# Reshaping an antibody against a bacterial mRNA interferase

The surface this antibody Fv covers on a bacterial mRNA interferase is mostly strands and loops, mixing nonpolar side chains with charged ones.

Target: MNKPNRNPGQSPSPKRGEIYWVNLDPTVGSEIRKTRPCVVVSLTVINERRRTIVVVPLSSAGTPRPPLVIAIPSAGPGRTARIDQIRSVDKARLAKPHGMLDHADLNTVEHALRTVLGL

Starting binder: VH: EVQLVQSGAEVKKPGESLKISCKGSGYTFTYLIIGWVRQMPGKGLEWMGDIYIQRGSTTYSEKFKVQVTISADKSISTAYLQWSSLKASDTAMYYCARQYFKPYGPSVYYFDYWGQGTLVTVSS VL: DIVMTQTPLSLSVTPGQPASISCRSSQSIHDSDEFTFFHWYLQKPGQSPQLLIYKISNRASGVPDRFSGSGSGTDFTLKISRVEAEDVGVYYCSQVRGILHTFGQGTKVEIK

Every structure and change in binding described here is computed, not measured. Numbering runs sequentially along each chain. Binder residues are marked heavy or light, and unmarked residues are the target's. Each variant is built on the baseline, the best design so far, and its swaps are kept only if it becomes the new baseline.

## Light S32N + I99L

Were the binder to carry light S32N + I99L, how would it fare?

Prediction: Likely better than the start, making it the baseline. Light Leu99 in CDR-L3 rests against Trp21 and Lys96 as isoleucine did. Light Asn32 makes no lasting contact, but neighbouring light Asp33 gains contacts with Ser59 and the Ser60 backbone. Either swap could be responsible.

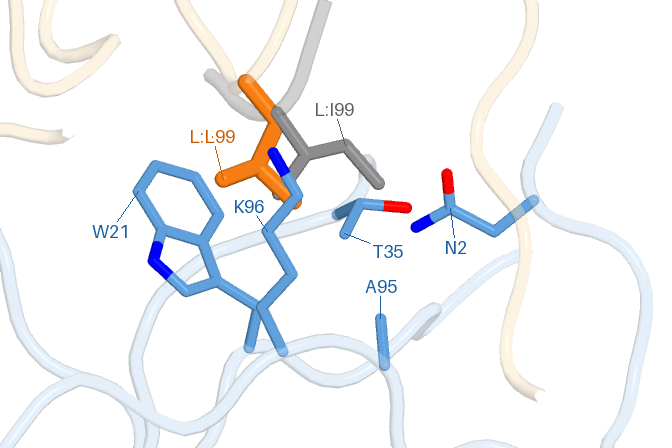
Light I99L near Trp21 and Lys96, with the old side chain gray, the new orange and target residues blue. Each close-up shows one of several predicted models, with close polar atoms joined by dashes; a bond that most other predictions lack is treated as absent in the text.

## Heavy Y52F + F101V + P106I

Assuming this variant were built, would it beat the baseline?

Prediction: Most likely, yes, and it becomes the baseline. Heavy Phe52 holds Pro97 without a hydroxyl. In CDR-H3, the smaller heavy Val101 keeps Pro97 but releases His98 and Gly99, while heavy Ile106 meets Ala75 and His98. The backbone bond to Met100 passes from heavy Pro103 to heavy Gly105, suggesting the loop resettles.

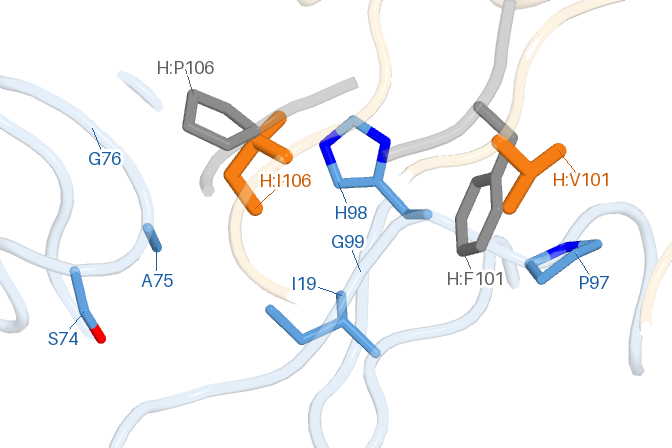
Heavy P106I + F101V near Ala75, Pro97 and His98.

## Light D33H + E34Q + F37N

Would one anticipate weaker binding from these CDR-L1 swaps?

Prediction: Yes, weaker binding is anticipated. Light Asp33 and light Glu34 formed salt bridges with Arg36 and Lys34, and both bridges vanish. Light Asn37 also loses the old ring's contact with His98. This basic patch probably prefers acidic partners.

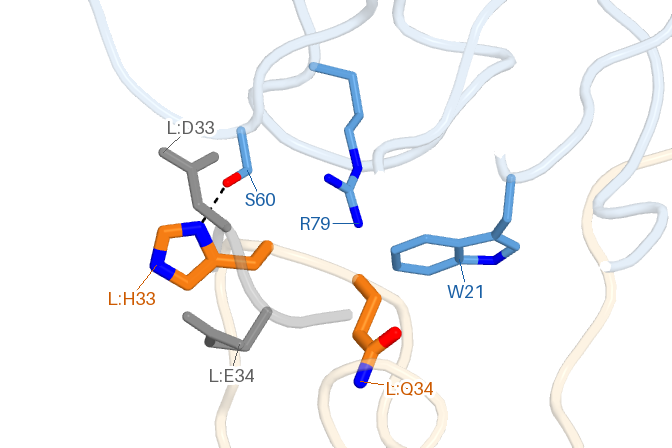
Light D33H + E34Q near Trp21, Ser60 and Arg79, with the old binder laid onto the new pose.

## Heavy Y31F + D50L, light L99Y

Is the binder improved by this combination?

Prediction: It appears not; modelled binding worsens greatly. No reliable pose emerges, so only the old contacts offer clues. The swaps remove the heavy Tyr31 hydroxyl, which can bond to Glu18 and Tyr20, and the heavy Asp50 charge paired with Lys96. Light Tyr99 may also crowd Trp21.

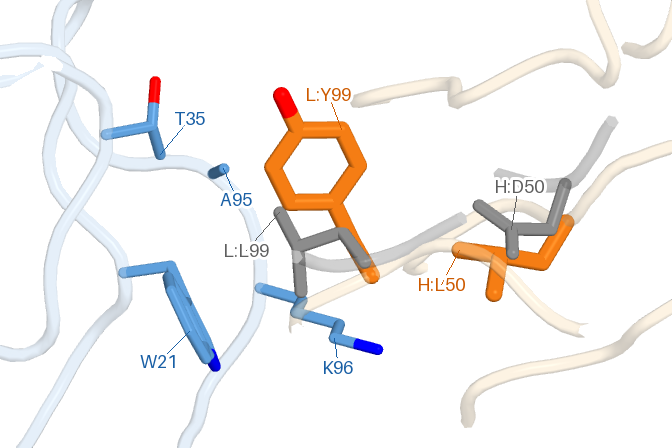
Light L99Y and heavy D50L near Trp21 and Lys96.

## Heavy K102T + Y109W

How would a binder carrying these CDR-H3 swaps fare?

Prediction: Likely worse than the baseline. Heavy Tyr109 hydrogen-bonds to Trp21, His98 and the Pro97 backbone, whereas tryptophan only leans against the first two. Heavy Lys102 merely grazed Gly99, so the lost bonds seem the likelier cause.

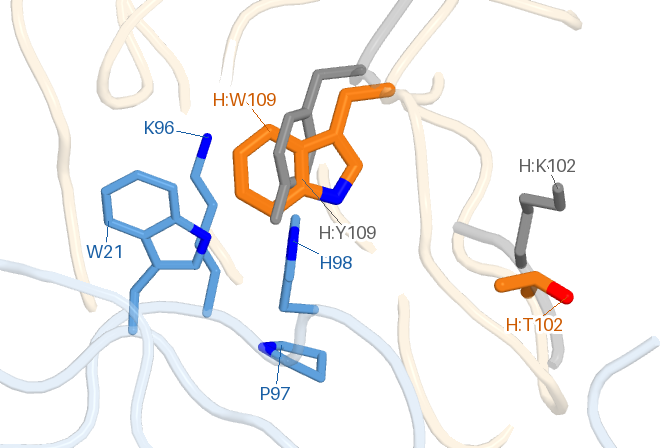
Heavy Y109W + K102T near Trp21, Pro97 and His98.

## Heavy I33M

If built, would heavy I33M beat the baseline?

Prediction: Probably not; it would fall far short. Heavy Ile33 in CDR-H1 lies against Lys96, and methionine reaches both Lys96 and Pro97. Elsewhere, heavy Tyr31 loses Tyr20 and heavy Arg55 loses Leu94. A compact, branched side chain may fit better, though the contacts hardly explain so large a drop.

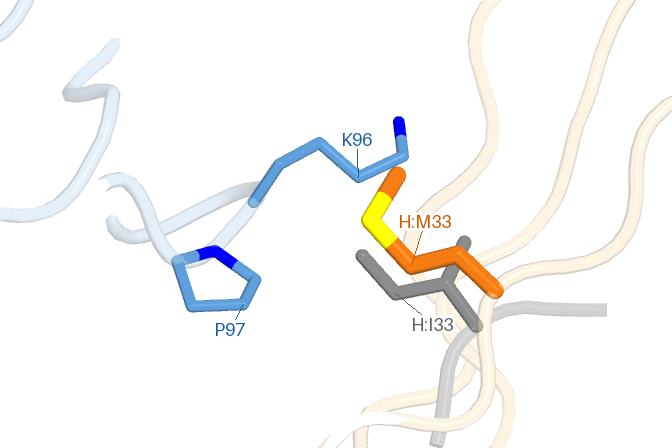
Heavy I33M beside Lys96 and Pro97.

## Heavy Q54D, light L99D

Should one expect this pair to weaken binding?

Prediction: Yes, much weaker binding is expected. The variant cannot be placed with confidence. Heavy Gln54 had contacted Ser11 and Pro12, and light Leu99 had covered Trp21 and Lys96. Burying a carboxylate beside Trp21 may cost more than the nearby lysine repays.

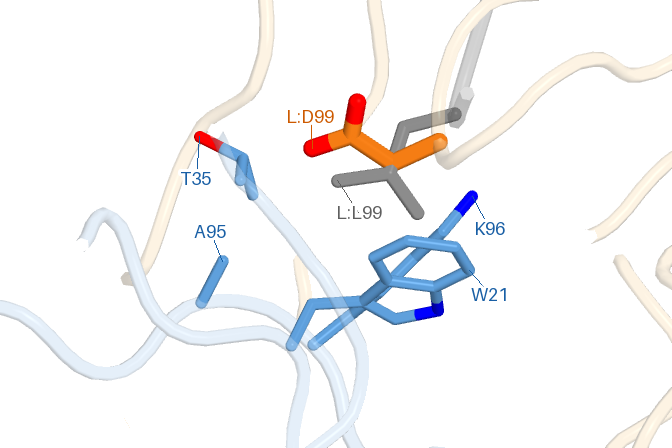
Light L99D near Trp21 and Lys96.

## Heavy I106G

Does heavy I106G improve the binder?

Prediction: It appears so, and this becomes the baseline. Heavy Gly106 only brushes Ala75 and His98, where isoleucine sat firmly. However, heavy Pro103 regains its backbone bond to Met100, and heavy Tyr104 reaches Leu101 and Asp102. Glycine's flexibility may let CDR-H3 lie better along the strand, outweighing lost bonds to Tyr20 and Gly9.

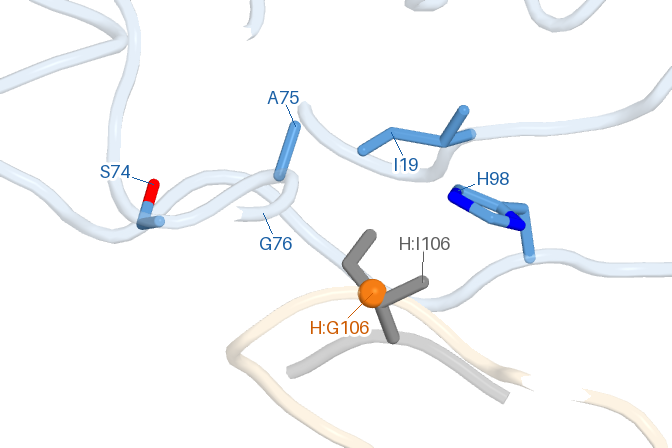
Heavy I106G near Ser74, Ala75 and His98.

## Heavy Y104L

Were the binder to carry heavy Y104L, how would it compare?

Prediction: Likely on par with the baseline, so tyrosine stays. Leucine keeps Met100 and Asp102 but gives up Leu101, suggesting that an aromatic ring is optional here.

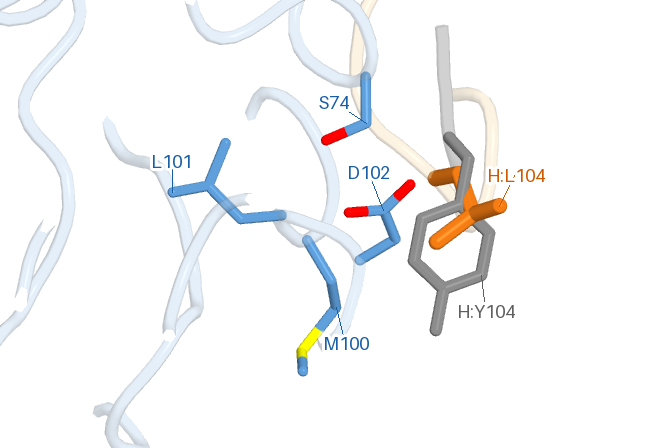
Heavy Y104L near Met100, Leu101 and Asp102.

## Heavy P103F

Would a heavy P103F variant outdo the baseline?

Prediction: Probably not; they would be even. Phenylalanine preserves proline's backbone bond to Met100 and adds packing there, which apparently brings no net benefit.

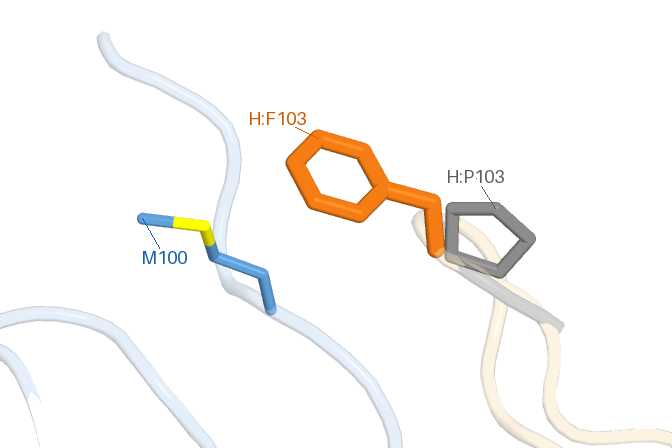
Heavy P103F beside Met100.

## Heavy F52Y, light F35Y + L99I

Would one anticipate this variant binding less well?

Prediction: No, comparable binding is anticipated. Heavy Tyr52 and light Ile99 restore starting residues and keep the baseline's contacts. Light Tyr35 retains Trp21, Pro37, Ser60 and Arg79 but loses Leu58 and Ser59. Together, these conservative swaps seem tolerated.

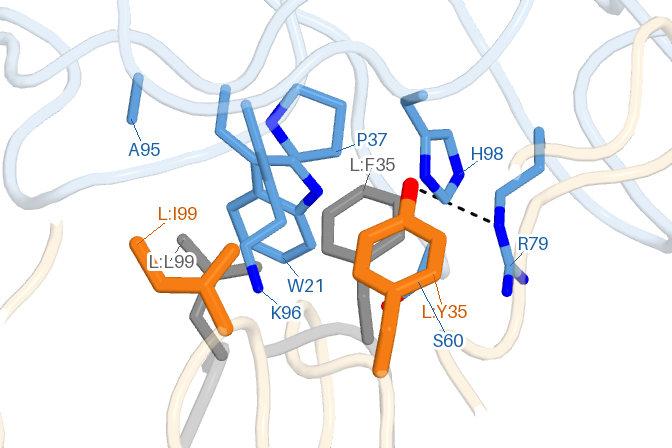
Light F35Y + L99I near Trp21, Pro37 and Lys96.

## Heavy R55G + G106L

Is the binder improved by heavy R55G + G106L?

Prediction: It appears not; computed binding worsens. Heavy Arg55 in CDR-H2 touched Ser11 and Leu94 and bonded to the Pro12 and Lys91 backbones, all of which glycine forfeits. Heavy Leu106 meets Ala75, while the bond from heavy Pro103 to Met100 disappears, as it did with isoleucine. Both swaps may contribute.

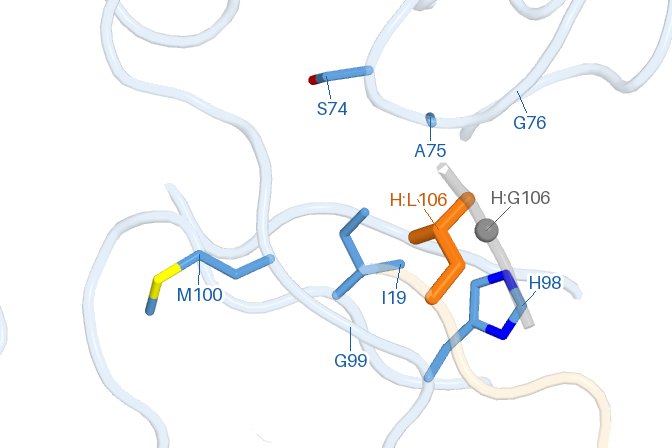
Heavy G106L near Ala75, His98 and Met100.

## Heavy D50S, light F37Y

How would the binder fare with this pair?

Prediction: Likely worse than the baseline. Heavy Ser50 loses the salt bridge to Lys96, and heavy Gln99 stops bonding to that lysine. New hydrogen bonds, including light Tyr37 to Arg79 and light Gly98 to Lys96, apparently cannot replace the charge pairing.

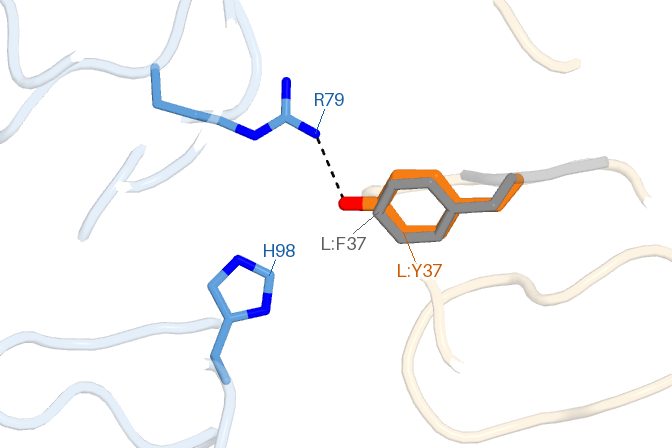
Light F37Y near Arg79 and His98.

## Heavy F52I + R55D + S107Y

Assuming this variant were made, would it beat the baseline?

Prediction: Probably not; it would trail by a wide margin. With no trustworthy pose, the reasons are tentative. Heavy Ile52 removes a ring from Tyr20 and Pro97, heavy Asp55 cannot donate arginine's hydrogen bonds, and heavy Tyr107 adds bulk where serine hugged His98.

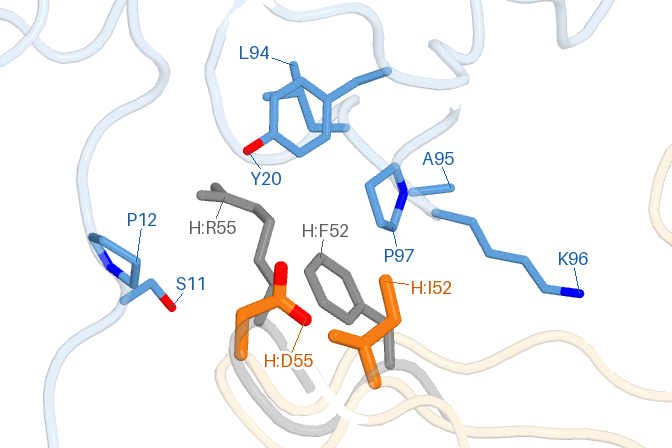
Heavy R55D + F52I near Pro12, Tyr20 and Pro97, with the variant laid onto the earlier pose.

## Light E34M + L99E + H101D

Would one expect weaker binding with these swaps?

Prediction: Yes, far weaker binding is expected. Light Met34 loses the Lys34 salt bridge. Light Glu99 still touches Trp21 and Lys96, and now Thr35, but puts charge where leucine was nonpolar. Light Asp101 has no stable contact where histidine skimmed Lys96. The first two changes are plausible causes, though neither is isolated.

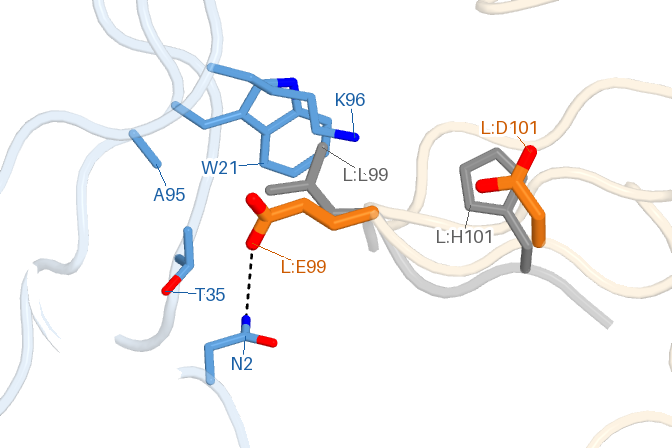
Light L99E + H101D near Trp21, Thr35 and Lys96.

## What this target wants

The best design carries heavy Y52F + F101V + P106G and light S32N + I99L, and is predicted to bind far better than the start.

Final binder: VH: EVQLVQSGAEVKKPGESLKISCKGSGYTFTYLIIGWVRQMPGKGLEWMGDIFIQRGSTTYSEKFKVQVTISADKSISTAYLQWSSLKASDTAMYYCARQYVKPYGGSVYYFDYWGQGTLVTVSS VL: DIVMTQTPLSLSVTPGQPASISCRSSQSIHDNDEFTFFHWYLQKPGQSPQLLIYKISNRASGVPDRFSGSGSGTDFTLKISRVEAEDVGVYYCSQVRGLLHTFGQGTKVEIK

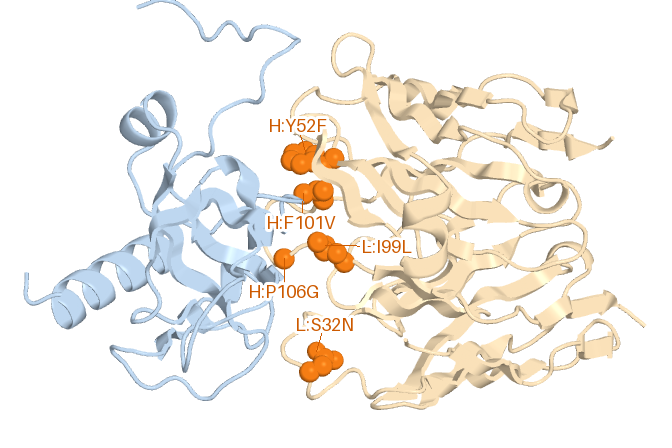
The final complex, with the target pale blue, the binder pale orange and changed side chains as orange spheres.

The predictions favor surrounding Trp21, Lys96 and Pro97 with nonpolar side chains: heavy Ile33, aromatic rings at heavy 52 and light 35, and leucine or isoleucine at light 99. They also favor acids facing basic residues, pairing heavy Asp50 with Lys96, light Asp33 with Arg36 and light Glu34 with Lys34. Heavy Tyr31, heavy Arg55, heavy Ser107 and heavy Tyr109 supply hydrogen bonds. Glycine is preferred to isoleucine at heavy 106, while heavy 103 and heavy 104 tolerate the nonpolar alternatives tried.

The clearest swap to avoid is heavy I33M. From combined swaps, and so less certainly, the predictions also discourage an acid or tyrosine at light 99, breaking the salt bridges, and replacing heavy Arg55 or heavy Tyr109.